Engineer: The target is thiosulfate/3-mercaptopyruvate sulfurtransferase from Corynebacterium cystitidis: MELLITPDQLRFLRERAAVVVFHASMGPNPPTQVMCGAYVADLEGDFSDASDPLPHTVPHQIQEVFASYGVSEDTPVVVYDSDGATAARIWWLARVAGVRDVALLDGGLNAWVSAGGELCAPQDKPATPGSFLSSPTWSLLVDADEVERTDRTVVDARSHDRFTGVVEEPRPGLRCGHIPGSRNVPYTEVYNPDGTFKTPEELAKLFPDDHLVFSCGSGVTACVDAFAATLAGRKDLVVYEGSWSQWGRPDSGREIATKATR

The starting binder is a nanobody, numbered sequentially along its chain: QVQLVESGGGLVQAGGSLRLSCAASGSILKIPAMGWYRQAPGKQREVVATSTSRGRIYYADSVKGRFTISRDNDKNTVDLQMNNLKPEDTADYYCRARVWISERYWVEYWGQGTQVTVSS

Backbone model:
Amino acid sequence: MELLITPDQLRFLRERAAVVVFHASMGPNPPTQVMCGAYVADLEGDFSDASDPLPHTVPHQIQEVFASYGVSEDTPVVVYDSDGATAARIWWLARVAGVRDVALLDGGLNAWVSAGGELCAPQDKPATPGSFLSSPTWSLLVDADEVERTDRTVVDARSHDRFTGVVEEPRPGLRCGHIPGSRNVPYTEVYNPDGTFKTPEELAKLFPDDHLVFSCGSGVTACVDAFAATLAGRKDLVVYEGSWSQWGRPDSGREIATKATR
Amino acid sequence: QVQLVESGGGLVQAGGSLRLSCAASGSILKIPAMGWYRQAPGKQREVVATSTSRGRIYYADSVKGRFTISRDNDKNTVDLQMNNLKPEDTADYYCRARVWISERYWVEYWGQGTQVTVSS
């Protein structure tokens, strides 16, 4: 399965296979209208560790989370969202869990509706769970110590104003700035105006290195940049889970910068 | 501004029980998660139990089967029933609440803590 699929390709696939579709969401108001047959993948619920004070960290039992929706290692999974911010996080977590065949719907909910796709209430979890035989690939997620010692280029998916420190962070108490030596690729820059991804050639200009660590506020939109870098053919990609919610704390002991770096 | 008020700590003999309670107060609150952490002297703060507004519950392995968390979404309270207490449960117990501060962001609030001492 391609990393990106169109609404027509998804219809074709669903006629021929038992595809699990996720509508990724974040925030206090989960969607009540989703692609018919889709589950909500809620980053405020099952798909984050509610016990971790850092926002949106991976659940320890990520394989059990996917399995509770009927997903196994060989289950085709398609993920989409409504705003371009969350689907790639579910894609990344599926890769951590060991799902072999996971794609994003290019253009998200808007593309589905524009192609005449139907909307329904979200599906309830199936009675029969999936299963995983392999262990999760935890090396796709890194901590602050790994970021501090890495030779990978750190890419920050936050807006430029947050990166340079000219605006306050939306989470109070965090310092303003970025991880020293990091580059800024705001996640919105990976999209065309219609919400589809830019071409691999265009994306390669945003991600010139093959060895990248992605950060943002909480590790969610960092995955959008990681997906875009994957489309551009970059191979050695990890996500910093703690992101600015951890690094930017006054008590973290980590250095910060406000100047752009090359 | 959100305030968390804990109660119910104290001294108990091993094998005994305590019930901790925590109430969140402030302006209109949306609280997706509440729970309990503990910190023994010289150790890192660790999760004990978490309850989400949608009914999902997590327990640390060390307390599973002995502790029960319960939550009242209408009153914004969370209780921890602690049974068959062991000296290893001796710690300061902290209430936490995750609170929406906008349409996109939440933050964690912490109580001041309540001491639980389990004598052998």

Where does it sit?

Analyst: Mostly on three loop-rich stretches of the target: G27 to P30, an acidic segment from D42 to P55, and P170 to P172. Every structure, gain, loss and neutral result here is a computational estimate, not a measurement. Each step is compared with the template, the best design so far, and only a gain replaces it.

Engineer: Binder Y58 in CDR2 rests on target S51, and V107 in CDR3 on target P172. What is the net effect of Y58K/V107T?

Analyst: A predicted loss in binding. K58 forms a salt bridge with target D49 and T107 keeps the proline contact, but binder T50 and E103 lose hydrogen bonds to target S51 and N29. Those losses may outweigh the bridge in this setting.

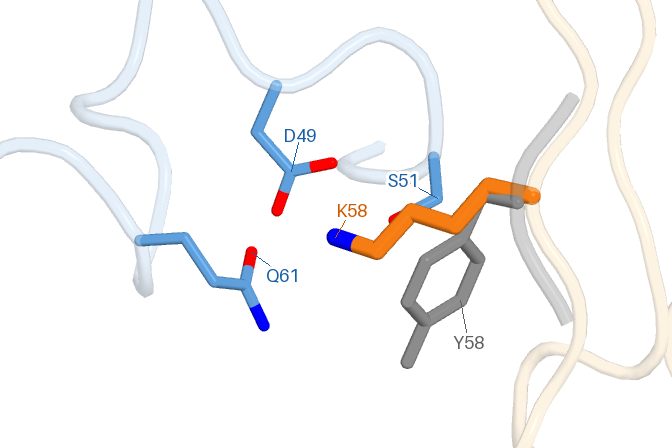
Y58K beside target D49, S51 and Q61, with the old side chain gray, the new one orange and target residues blue. Throughout, dashed lines are the polar contacts of just the one model drawn; the discussion ignores those that don't recur across predictions.

Engineer: In CDR3, W100 lies against target G27, P28 and E44, E103 hydrogen-bonds to target N29, and E108 touches target P53. Is the binder improved by W100Y/E103W/E108Y?

Analyst: It appears not; predicted binding worsens sharply. No reliable pose emerges, so there are no contacts to explain the loss, and no single mutation can be blamed.

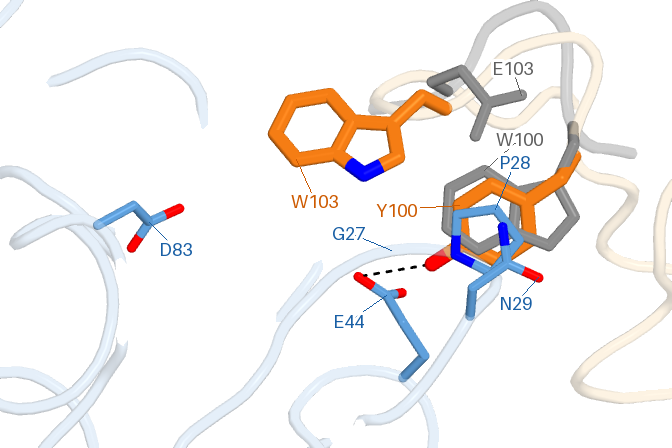
W100Y and E103W near target G27, P28, N29, E44 and D83.

Engineer: W106 in CDR3 hydrogen-bonds to target E44 and leans on target P55. Does W106Q sacrifice binding strength?

Analyst: Yes, much predicted strength is sacrificed, and the pose becomes uncertain. Glutamine can donate a hydrogen bond but has no broad ring to lay against a proline, a support this particular template may depend on.

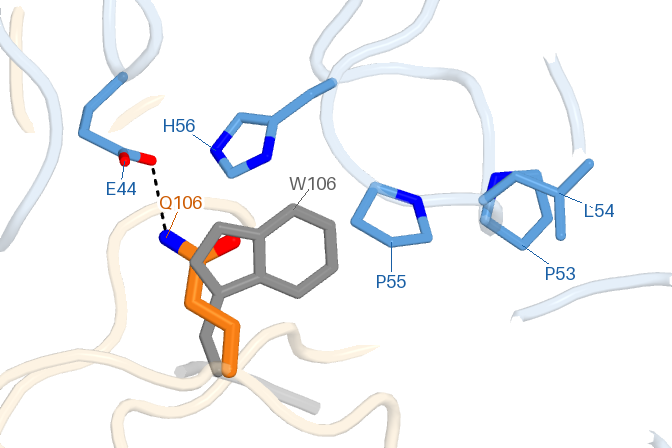
W106Q near target E44 and P53 to H56.

Engineer: A33 in CDR1 grazes target A50, binder Y58 rests on target S51, and R96 in CDR3 hydrogen-bonds to the backbone of target A50. Would A33E/Y58Q/R96F strengthen the grip?

Analyst: No, it greatly weakens the modelled grip, and the binder has no dependable placement. Adding an acid and removing a base beside an acidic loop is plausibly unfavorable, though the three effects cannot be separated.

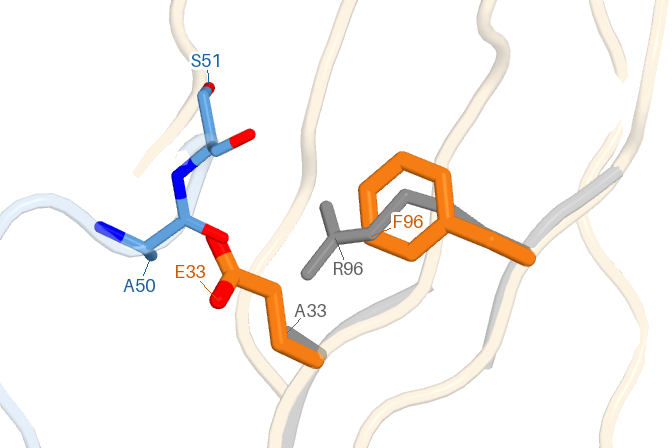
R96F and A33E, laid onto the earlier design's pose, near target A50 and S51.

Engineer: E108 in CDR3 touches target P53. What is the net effect of E108L alone?

Analyst: A large loss in computed binding, leaving no trustworthy pose. Leucine might seem suited to proline, but the position may need a polar or acidic group.

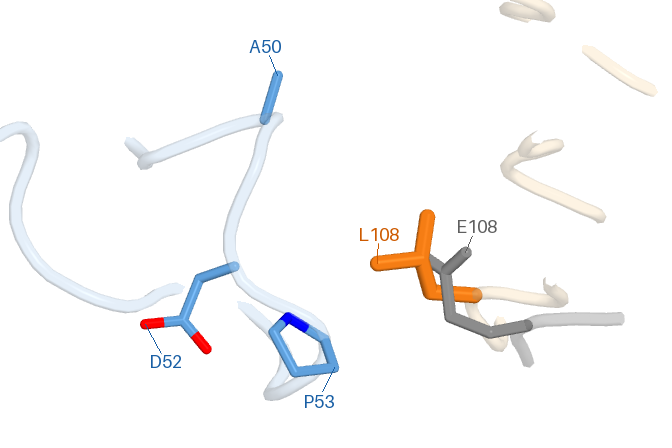
E108L near target A50, D52 and P53.

Engineer: R56 in CDR2 makes a salt bridge with target D46, and binder W106 meets target E44 and P55. Is the binder improved by R56I/W106Q?

Analyst: It appears so; predicted binding improves, and this becomes the template. I56 lies against target G45 and D46, while Q106 keeps the hydrogen bond to target E44. Binder R54 now touches E44 too, and binder R98 gains hydrogen bonds to the backbone of target P53 and L54, though binder T50 loses its bond to target S51. Since W106Q alone is harmful, R56I makes the difference, perhaps by letting the loops settle differently. Whether it would help alone is unknown.

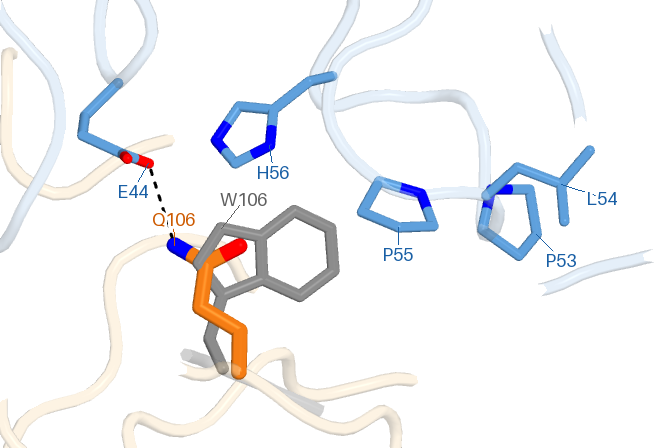
W106Q beside target E44, P53, L54, P55 and H56.

Engineer: Binder Y58, V107 and E108 still touch target S51, P172 and P53, respectively. Does Y58K/V107T/E108D sacrifice strength?

Analyst: No, predicted strength improves, and all three join the template. K58 pairs with target D49 and hydrogen-bonds to target S51. T107 stays on target P172, the shorter D108 only brushes target P53, and binder R98 loses its bond to target L54. Two of these mutations lose ground together on the starting design, so their value seems to depend on E108D, the changed template, or both.

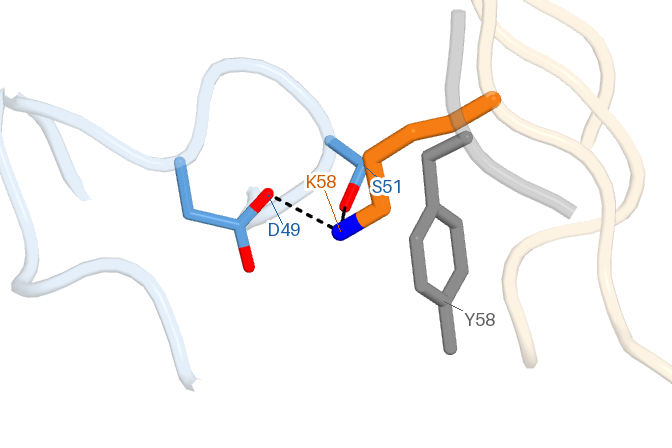
Y58K beside target D49 and S51.

Engineer: P32 in CDR1 has no lasting contact with the target. Would P32H strengthen the grip?

Analyst: Yes, it strengthens modelled binding and is carried forward. H32 rests against target E44 and hydrogen-bonds to its backbone. Binder R54 gains a bond to the backbone of target P28, while binder I101 leaves target P172. Histidine offers reach and a hydrogen-bonding group that proline lacks, which probably puts an idle position to use.

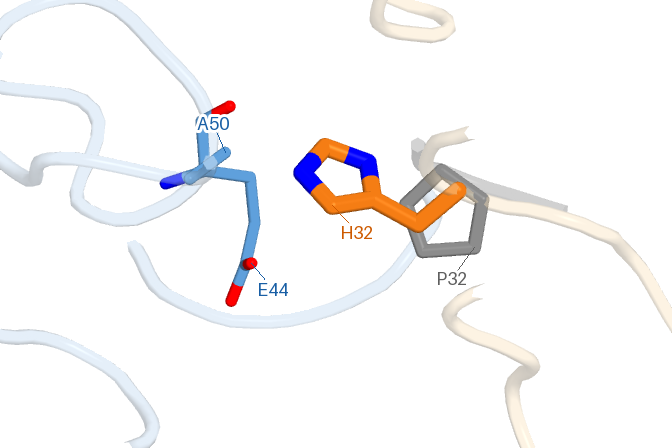
P32H near target E44 and A50.

Engineer: Y105 in CDR3 lies on target P170 and R171. What is the net effect of Y105F?

Analyst: Essentially no predicted effect, so the template keeps tyrosine. F105 meets the same residues, suggesting that the ring does the work and the hydroxyl adds little.

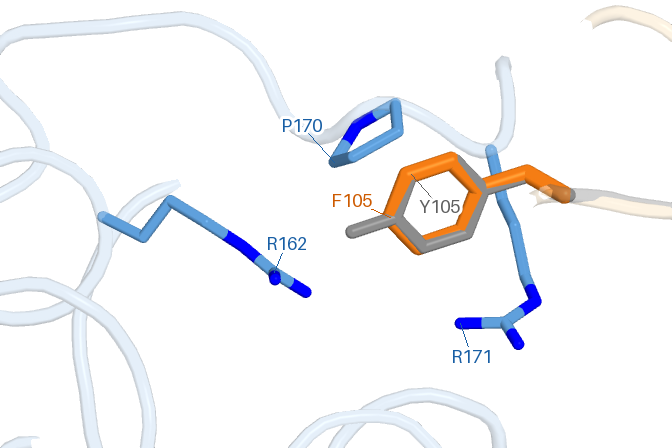
Y105F near target R162, P170 and R171.

Engineer: S102 in CDR3 makes no consistent target contact. Is the binder improved by S102G?

Analyst: It appears not; computed binding hardly changes, and serine stays. G102 does not engage the target either. Binder R98 and I101 pick up contacts with target A50 and P172, without evident benefit. The position probably tolerates glycine because it sits off the interface.

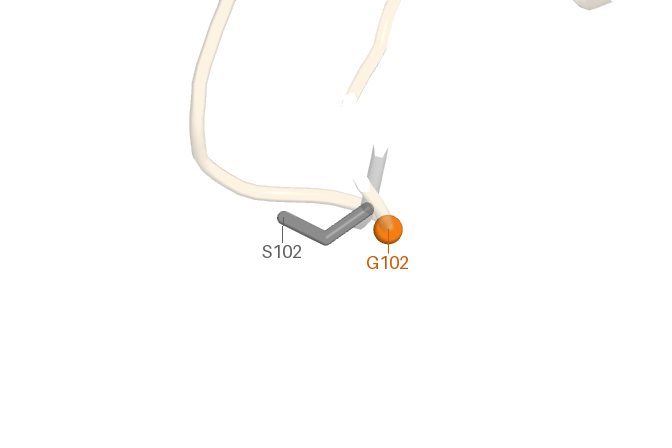
S102G, with no target residue close enough to be drawn.

Engineer: R54 in CDR2 forms a salt bridge with target D42, hydrogen-bonds to the backbone of target G27 and P28, and lies along target P30, E44 and G45. Binder R96 bonds to the backbone of target A50 and D52, and binder D108 skims target P53. Does R54H/R96K/D108E sacrifice strength?

Analyst: Yes, predicted strength falls steeply. H54 hydrogen-bonds to target D42 and still touches E44 and G45, but the salt bridge and backbone bonds are gone. K96 only grazes target A50 to P53, and E108 remains marginal. Lysine keeps the charge but not the bonds, so arginine's forked, donor-rich tip may matter, although this step isolates none of the mutations.

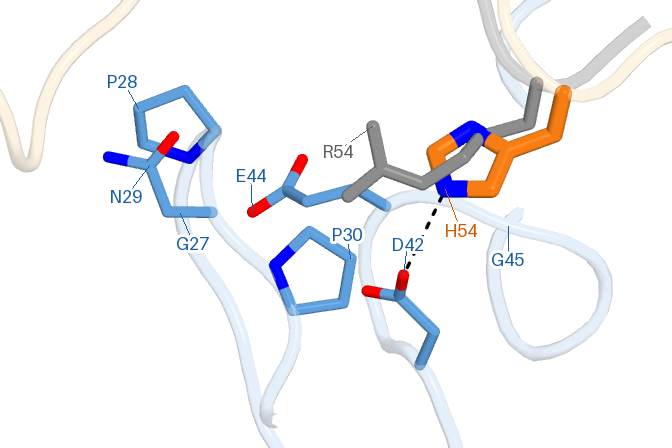
R54H near target G27 to P30, D42, E44 and G45.

Engineer: Binder K58 engages target D49 and S51, and binder W100 covers target G27, P28 and E44. Would K58M/W100I strengthen the grip?

Analyst: No, the expected grip is far weaker. Uncharged M58 loses the salt bridge and scarcely reaches target S51, while I100 retains only target P28. Binder R104 finds target M26 and D83, but that apparently cannot offset losing both a charge pair and a wide ring.

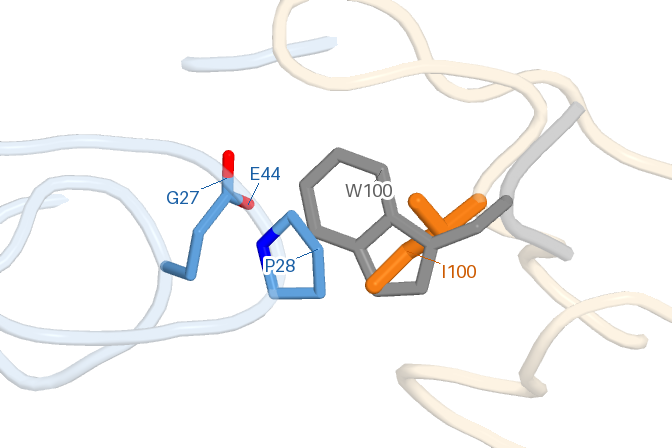
W100I near target G27, P28 and E44.

Engineer: Binder R54 links target D42 with the backbone of target G27 and P28. What is the net effect of R54Y?

Analyst: A net loss in predicted binding. Y54 hydrogen-bonds to target D42 and rests on D42, E44 and G45, but no longer holds the G27 loop. A neutral hydroxyl seems a poor substitute for a charged group that reaches both stretches.

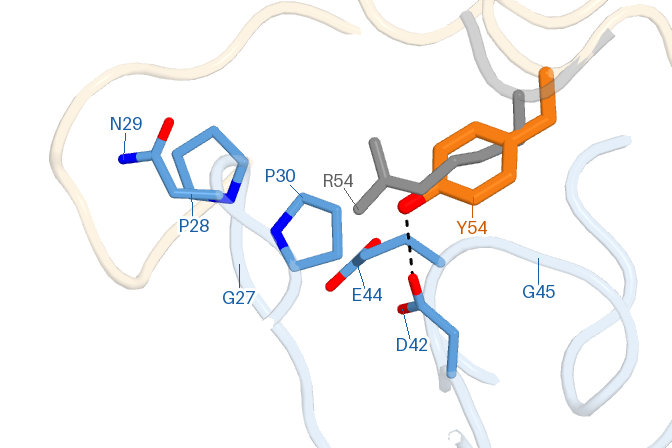
R54Y near target G27 to P30, D42, E44 and G45.

Engineer: Binder R96 holds the backbone of target A50 and D52, and binder Y105 lies on target P170 and R171. Is the binder improved by R96G/Y105R?

Analyst: It appears not; modelled binding is much worse. G96 makes no stable contact, and R105, though still on target P170, brings positive charge close to target R162 and R171. Lost hydrogen bonds and repulsion could both contribute.

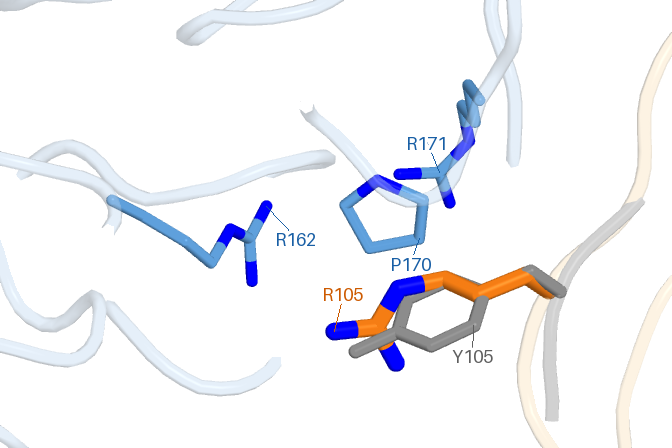
Y105R near target R162, P170 and R171.

Engineer: Binder R54 and K58 form salt bridges with target D42 and D49, respectively. Does R54Y/K58Y sacrifice strength?

Analyst: Yes, computed strength is sacrificed. Y54 again hydrogen-bonds to target D42, and Y58 rests on target S51, but neither bridge survives. R54Y is already a loss alone, so the share due to K58Y is unclear.

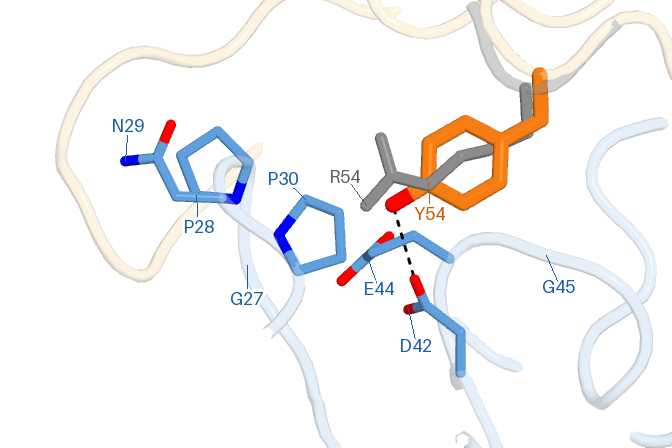
R54Y beside target G27 to P30, D42, E44 and G45.

Engineer: Besides its salt bridge and backbone bonds, binder R54 lies against target P30, E44 and G45. Would R54W strengthen the grip?

Analyst: No, it weakens the predicted grip. W54 contacts target P30, D42 and E44 but makes none of the polar bonds. As with tyrosine, ring surface apparently cannot replace arginine's charge and hydrogen bonding.

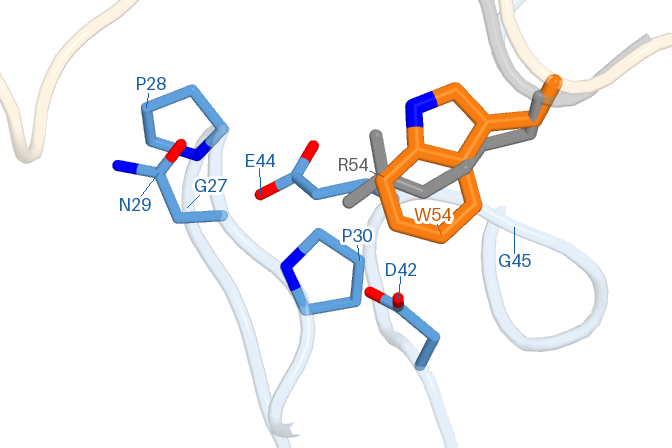
R54W near target G27 to P30, D42, E44 and G45.

Engineer: Binder W100 spans target G27, P28 and E44. What is the net effect of W100A?

Analyst: A predicted loss. A100 reaches only target P28. Binder K30 and H32 gain contacts on that loop, but H32 loses its bond to target E44, and binder R54 its bond to target P28. The tryptophan probably both covers the target and keeps its neighbors in position.

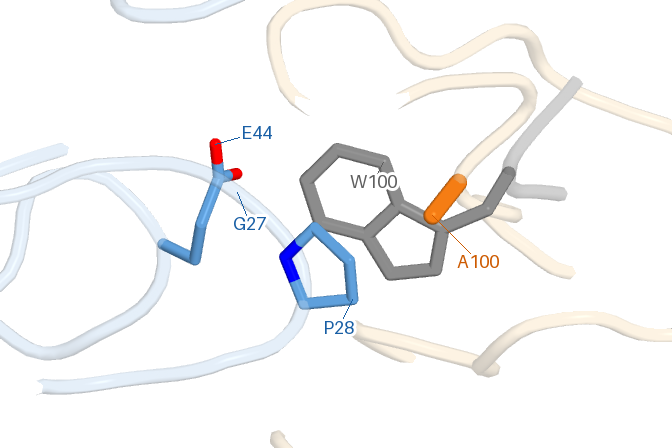
W100A near target G27, P28 and E44.

Engineer: Which design is best overall?

Analyst: The template carrying P32H/R56I/Y58K/W106Q/V107T/E108D. It is predicted to bind far better than the start, with a confidently modelled interface.

Its sequence is: QVQLVESGGGLVQAGGSLRLSCAASGSILKIHAMGWYRQAPGKQREVVATSTSRGIIKYADSVKGRFTISRDNDKNTVDLQMNNLKPEDTADYYCRARVWISERYQTDYWGQGTQVTVSS

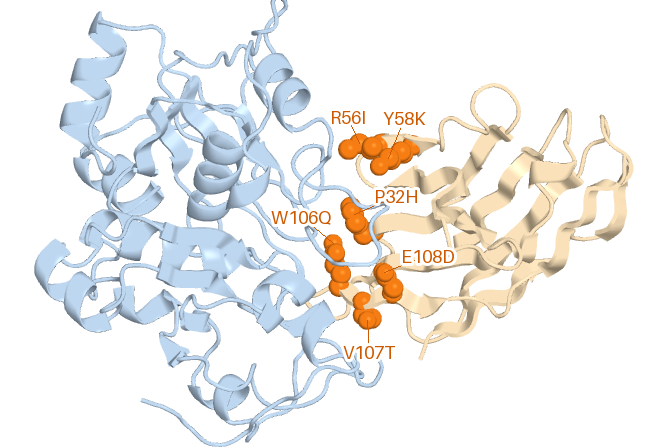
The whole final complex, with the target pale blue, the binder pale orange and the side chains that differ from the start as orange spheres.

Engineer: What does this target want from a binder?

Analyst: The predictions favor positive, hydrogen-bonding side chains along its acidic segment. Binder R54 ties target D42 to the G27 loop, binder K58 pairs with target D49 in the later templates, and binder R96 and R98 hold the target backbone between A50 and P53. Around target E44 and G45, they favor histidine at binder position 32, a broad tryptophan at 100, and isoleucine at 56 alongside glutamine at 106, so not every target acid needs a salt bridge. Against target P170 and R171, either tyrosine or phenylalanine serves at binder position 105.

They argue against aromatic replacements at binder position 54, smaller side chains at 100 and leucine at 108. Less directly, since those steps mix mutations, they disfavor replacing binder R96 or putting positive charge at 105. A mutation's predicted value can also depend on its companions, so a loss on one template need not rule it out in another combination.